User: A glycine, with no side chain to cover it, lies in a strand at the binding site of this BolA/IbaG family iron-sulfur metabolism protein from a Gammaproteobacteria bacterium.

The target is: MKLSDELKKRLRQQFADAQISVQVQGASAILGVVSKDFDGRSQVQRQQLIYSLIGDLIQTGDLHAVTIQAKTPTEIDGLA

The starting nanobody is: EVQLVESGGGLVQAGGSLRLSCVASGITLRDHMMAWYRQPPGNERDWVATIVLDFIGYADSVKGRFTVSRDNAKNTLYLQMNSLEPEDTATYYCWDHDSNIWGQGTLVTVSS

Here is the predicted structure of the unmutated complex.
């Protein structure tokens, strides 16, 4: 299974109704999640939640660098 | 240093089209949450559109008429504006949410 497919699977399991974007190049990934579950959470809290889902991949070296964009639908729609 | 430079504004008749460009330097535009805002003469800045990764949001007043896109190879954000109305007259600004940097703006004037 491709690393991108595994990352999408993990994000979908945590964020069932979210919009999810995963882009992988080598051992680097850009992860995007748009979810109401981020309401009331700081950027740090959002990143920590996402890192908790992929920490094993970082420790094994399958993933070296991760860029995270974790937003709410309201933030995307210019309302937050 | 982060810089955003808008271009493509001008005078256009109602019903016409314009394409605005925002060339970014000092950031990789693909990795940032970017937005278009506009400031009509004598008014506050209004949100127009947001793009982050594959996610896009539009203000209700522009849905179906405006399209945001980007070209990552050119590090450039675009706003395609169709079916322009006099109410679209404004200075249009590109904004990088993540660095909180604004461009200097490009003026769009729509005449009836």
């Amino acid at each position: 299974m491709k690393l991108s497919d595994e990352l999408k699977k993990r994000l979908r399991q945590q964020f069932a109704d979210a919009q999810i974007s995963v882009q992988v190049q080598g051992a680097s990934a850009i992860l995007g999640v748009v979810s109401k579950d981020f309401d009331g959470r700081s950027q740090v809290q959002r990143q920590q939640l996402i890192y908790s889902l992929i920490g094993d991949l970082i420790q094994t070296g399958d993933l070296h660098a991760v860029t995270i964009q974790a937003k709410t639908p309201t933030e995307i729609d210019g309302l937050a | 240093e982060v810089q955003l430079v808008e271009s493509g504004g001008g005078l256009v008749q109602a019903g016409g089209s314009l394409r605005l460009s925002c060339v970014a330097s000092g950031i990789t535009l693909r990795d940032h949450m970017m937005a278009w805002y506009r400031q009509p003469p004598g008014n506050e800045r209004d949100w127009v559109a947001t793009i982050v990764l594959d996610f896009i949001g539009y203000a209700d007043s522009v849905k179906g008429r405006f399209t945001v896109s980007r070209d990552n190879a050119k590090n450039t954000l675009y706003l395609q504006m169709n079916s322009l109305e006099p109410e679209d007259t404004a200075t249009y600004y590109c904004w990088d949410h993540d660095s909180n940097i604004w461009g200097q703006g490009t003026l769009v004037t729509v005449s009836s």

What sits against that glycine?

Expert: Numbering each chain sequentially, it is target G32, and binder F55 in CDR2 lies across it and Q19, I20, S21 and V34. Other binder residues meet target I30, Q69, K71 and the stretch around D77. All structures and outcomes here come from prediction, and none is measured.

User: Would T to R at binder position 50 be preferred over the starting baseline?

Expert: No, the baseline is predicted to bind far better. T50 in CDR2 only grazes target I76, and with arginine no reliable pose emerges. A long, charged side chain probably does not fit here.

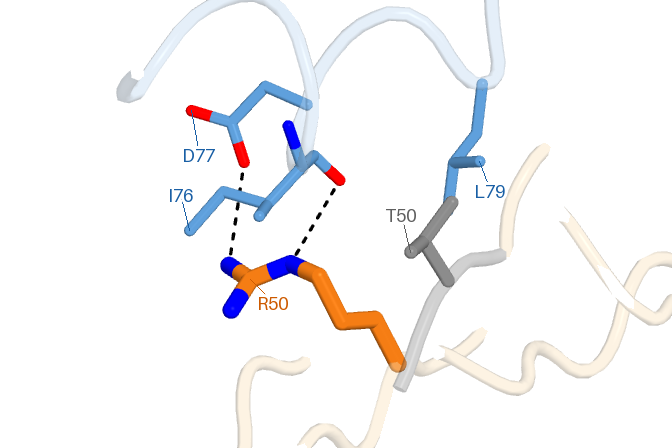
T to R at position 50 near I76, D77 and L79, with the old side chain gray, the new one orange and target residues blue. These views use one predicted model apiece and draw its polar contacts as dashes; the text counts only contacts that most of the models share.

User: Does D to E at position 54 damage binding?

Expert: It doesn't; predicted binding improves. This CDR2 residue keeps its hydrogen bond to target S21 and now also packs against it, plausibly thanks to the extra methylene. Binder D31 gains contact with target T67, and binder M33 with target E75. This becomes the baseline.

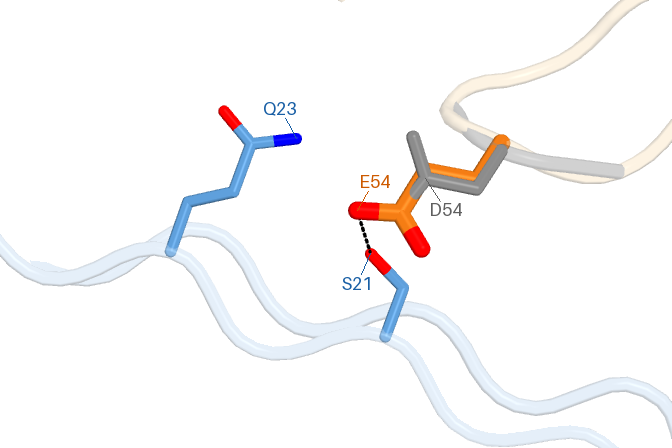
D to E at position 54, beside target S21 and Q23.

User: Is G to N at position 57 worth it?

Expert: Probably not; binding is predicted to fall sharply. G57 in CDR2 brushes target I76 and D77, and asparagine leaves no dependable pose. The spot may need glycine's small size or backbone freedom.

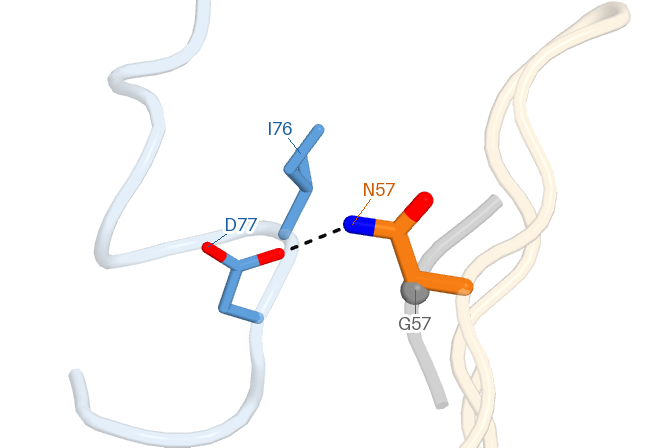
G to N at position 57, beside target I76 and D77.

User: Does F to Y at position 55 give the target a stronger partner?

Expert: No, a much weaker one is predicted. The binder adopts another pose, with the tyrosine against target G55 and Q59. The patch around target G32 may have no good place for the added hydroxyl.

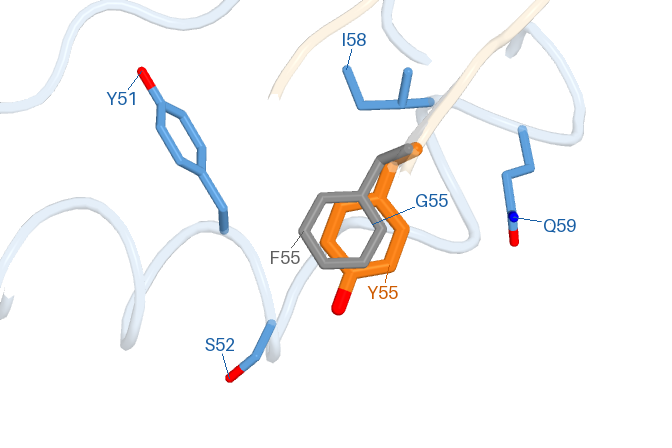
F to Y at position 55, with the old binder laid onto the new pose near target Y51, G55 and Q59.

User: Is M to L at position 33 an improvement or a regression?

Expert: A large predicted regression. M33 in CDR1 rests against target K71, E75 and I76, whereas leucine keeps only K71. The shorter, branched side chain seems unable to span all three.

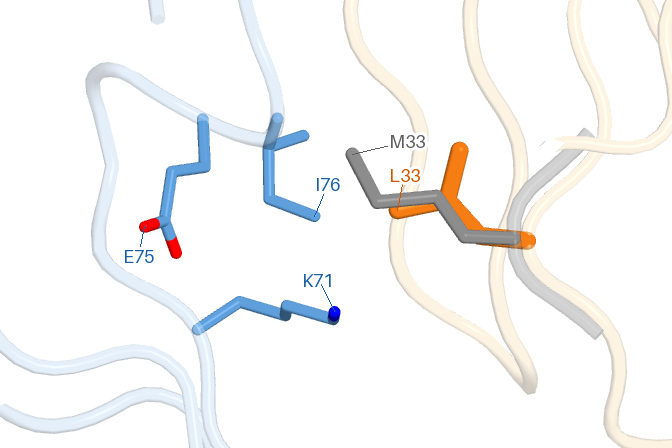
M to L at position 33, with target K71, E75 and I76.

User: Does F to L at position 55 gain or lose affinity?

Expert: It loses a great deal of predicted affinity, and no convincing pose remains. Leucine is hydrophobic too, but probably cannot cover the strands around target G32 as a flat ring does.

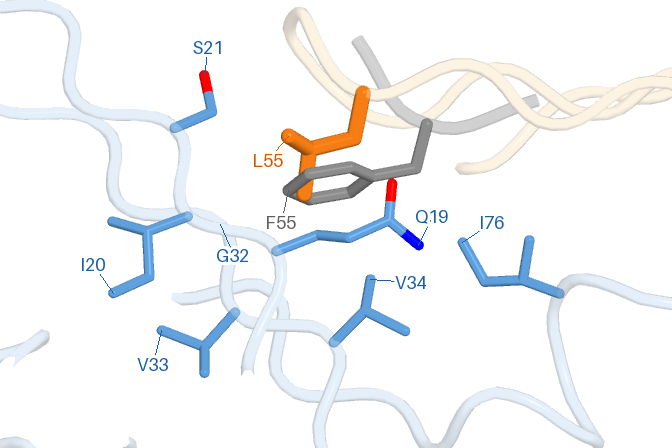
F to L at position 55, among target Q19, S21, G32 and V34.

User: Would F to D at position 55 be preferred over the baseline?

Expert: No, the baseline is expected to bind far better. The model cannot place this variant with confidence. Aspartate removes the ring and would put a charge against target G32 and V34, which is probably costly.

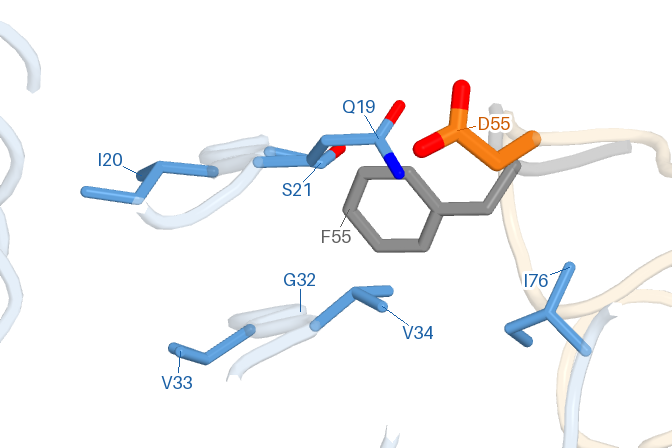
F to D at position 55, laid onto the earlier pose by target Q19, G32 and V34.

User: Assess whether D to S at position 31 damages binding.

Expert: It doesn't; predicted binding improves greatly. This CDR1 residue hydrogen-bonds to target Q69 through its backbone, which serine preserves, while the contact with target T67 disappears. The contacts don't explain the gain, though shedding an unpaired charge at the interface may help. The new baseline carries S31 and E54.

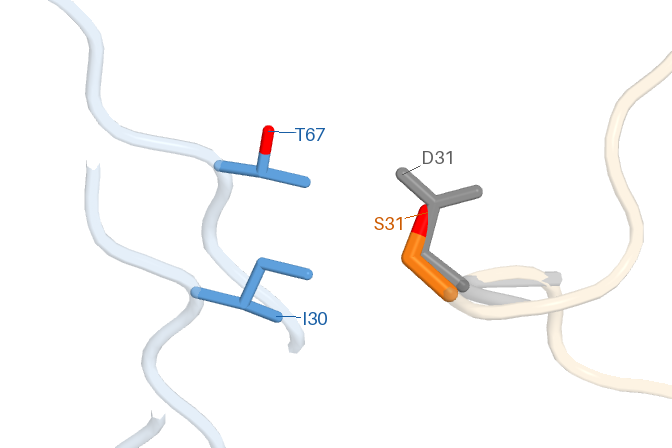
D to S at position 31, near target I30 and T67.

User: On this baseline, is F to L at position 55 worth it?

Expert: Probably not; a steep drop in binding is predicted. The ring's packing around target G32 is lost and the pose is again uncertain, so S31 does not appear to compensate.

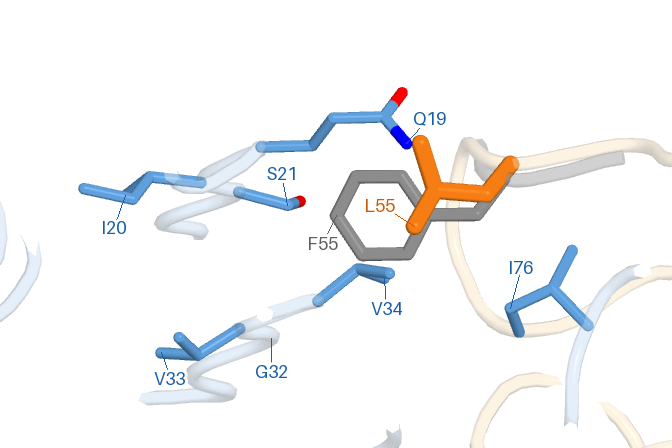
F to L at position 55, laid onto the earlier pose by target I20, G32 and V34.

User: Does M to E at position 33 make a stronger partner?

Expert: No, a far weaker one in the prediction. Glutamate forms a salt bridge with target K71, and binder F55 picks up target I76, but methionine's packing on K71, E75 and I76 is gone. As with leucine, losing that spread of contact seems to matter, and nearby E75 may repel the new charge.

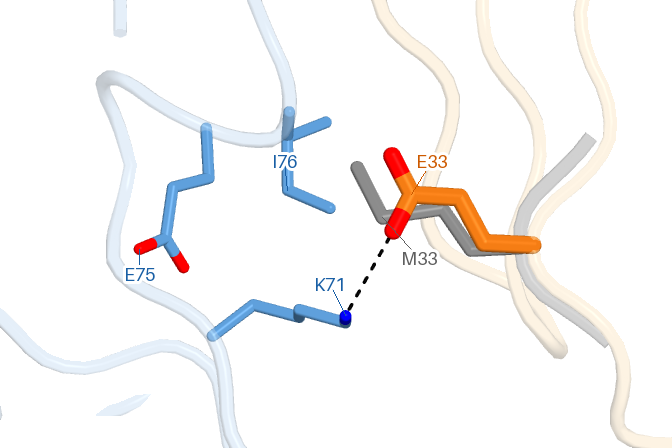
M to E at position 33, with target K71, E75 and I76.

User: Is G to S at position 57 an improvement or a regression?

Expert: A large regression in computed binding. Where glycine makes only light contact, serine hydrogen-bonds to target D77 and packs against it. Those additions don't account for the loss, which may reflect crowding or backbone strain.

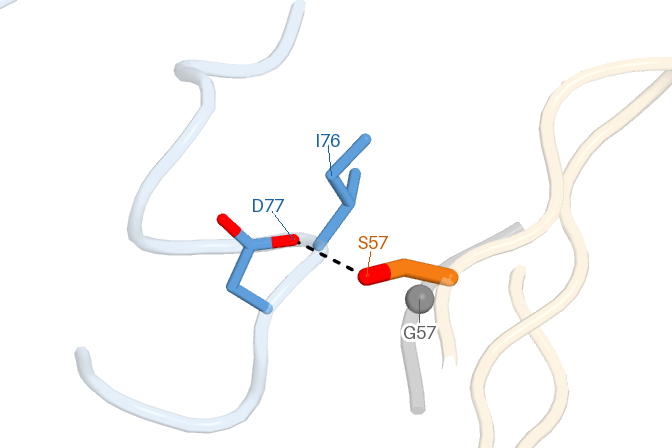
G to S at position 57, beside target I76 and D77.

User: Tell me whether T to V at position 50 gains or loses affinity.

Expert: It is predicted to lose heavily. Both residues lean on target I76, but with valine binder M33 loses its contact with I76 and binder F55 gains one. Since valine resembles threonine in shape, this step and the arginine one suggest a need for both compactness and the hydroxyl.

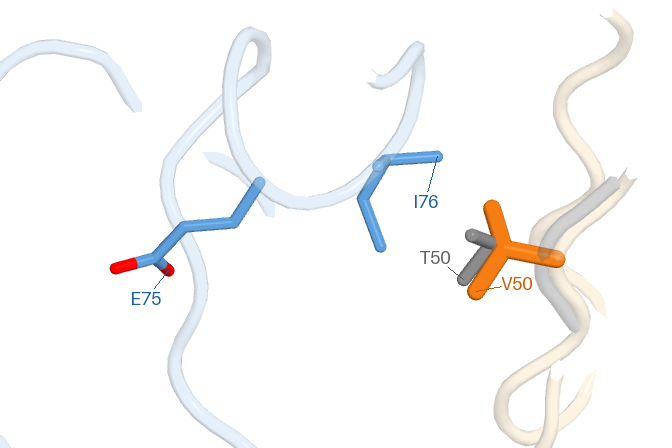
T to V at position 50, near target E75 and I76.

User: Would F to Y at position 55 be preferred over the present baseline?

Expert: No, the baseline is predicted to bind much better. The pose shifts again, taking the ring from the G32 patch to target Y51, S52, G55, I58 and Q59. The original patch seems to suit a wholly nonpolar ring.

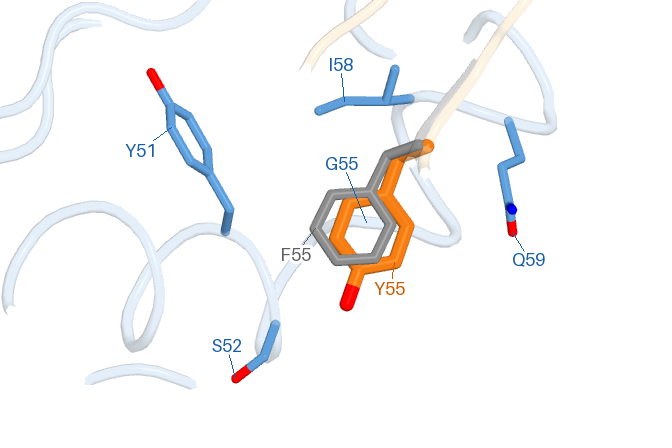
F to Y at position 55, with the old binder laid onto the new pose near target Y51, I58 and Q59.

User: Does G to Y at position 57 damage binding?

Expert: It does; predicted binding suffers badly. Glycine's light touch on target I76 and D77 gives way to no trustworthy pose. Small, medium and large side chains all fare poorly here, suggesting that glycine itself is needed.

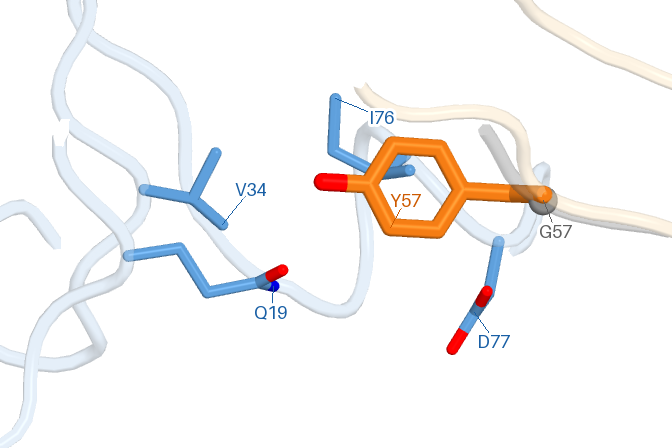
G to Y at position 57, laid onto the earlier pose by target V34, I76 and D77.

User: And L to Y at position 53, is that worth it?

Expert: Probably not; binding is expected to fall a long way. L53 in CDR2 nestles against target I30 and Q69, while the variant docks differently, with tyrosine on target Q48 and Y51. The ring may be too bulky for leucine's place.

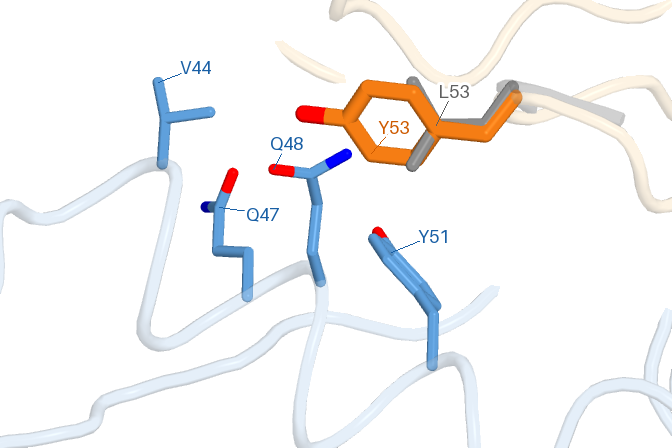
L to Y at position 53, with the old binder laid onto the new pose near target Q48 and Y51.

User: Does R to S at position 30 give the target a stronger partner?

Expert: No, a much weaker one is predicted. R30 in CDR1 hydrogen-bonds to target Q23 and lies against target I30. Serine holds no lasting contact, probably because it is too short. Binder D98 in CDR3 gains a salt bridge with target K71, apparently not enough to compensate.

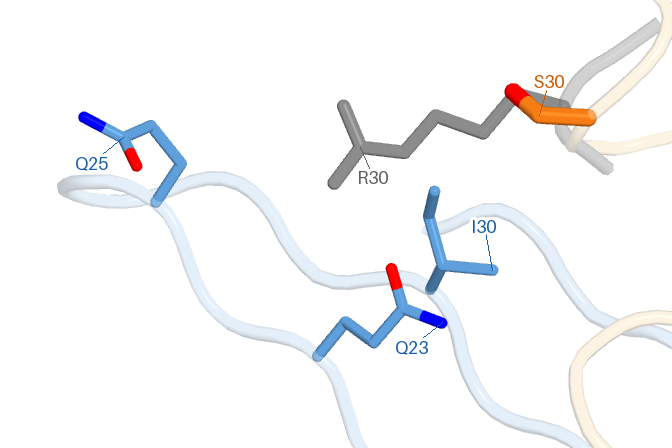
R to S at position 30, near target Q23, Q25 and I30.

User: Which design comes out best, and what does this target want?

Expert: The best carries two substitutions, D to S at position 31 and D to E at position 54. It is predicted to bind far better than the starting nanobody, with a confidently modelled interface.

Its sequence is: EVQLVESGGGLVQAGGSLRLSCVASGITLRSHMMAWYRQPPGNERDWVATIVLEFIGYADSVKGRFTVSRDNAKNTLYLQMNSLEPEDTATYYCWDHDSNIWGQGTLVTVSS

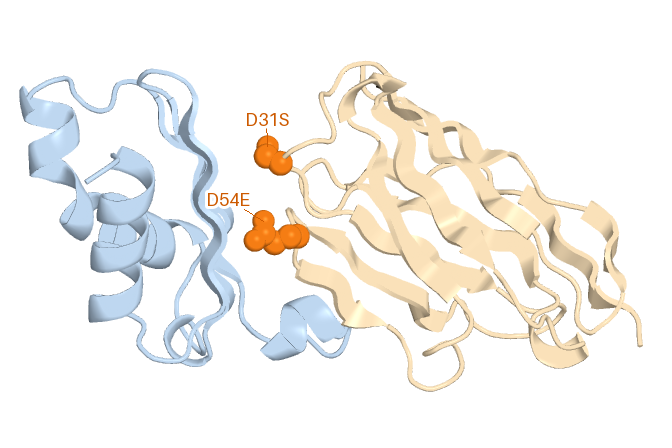
The final complex, with the target pale blue, the binder pale orange and the substituted side chains as orange spheres.

The predictions favor a flat, nonpolar ring at binder position 55 over target G32, flanked by leucine at 53 against I30 and Q69 and glutamate at 54 reaching S21. In CDR1 they favor arginine's reach at 30, a small neutral serine at 31 and a flexible methionine at 33 spanning target K71, E75 and I76. Near target I76, they favor threonine at 50 and glycine at 57. Binder W47, V52 and D98 also make contact, but are untested.

They argue against tyrosine, leucine or aspartate at 55, a bulky ring at 53 and adding a side chain at 57. They also warn against trading broad packing for a salt bridge, as at 33, or trusting that a similar shape makes a substitution safe, as at 50.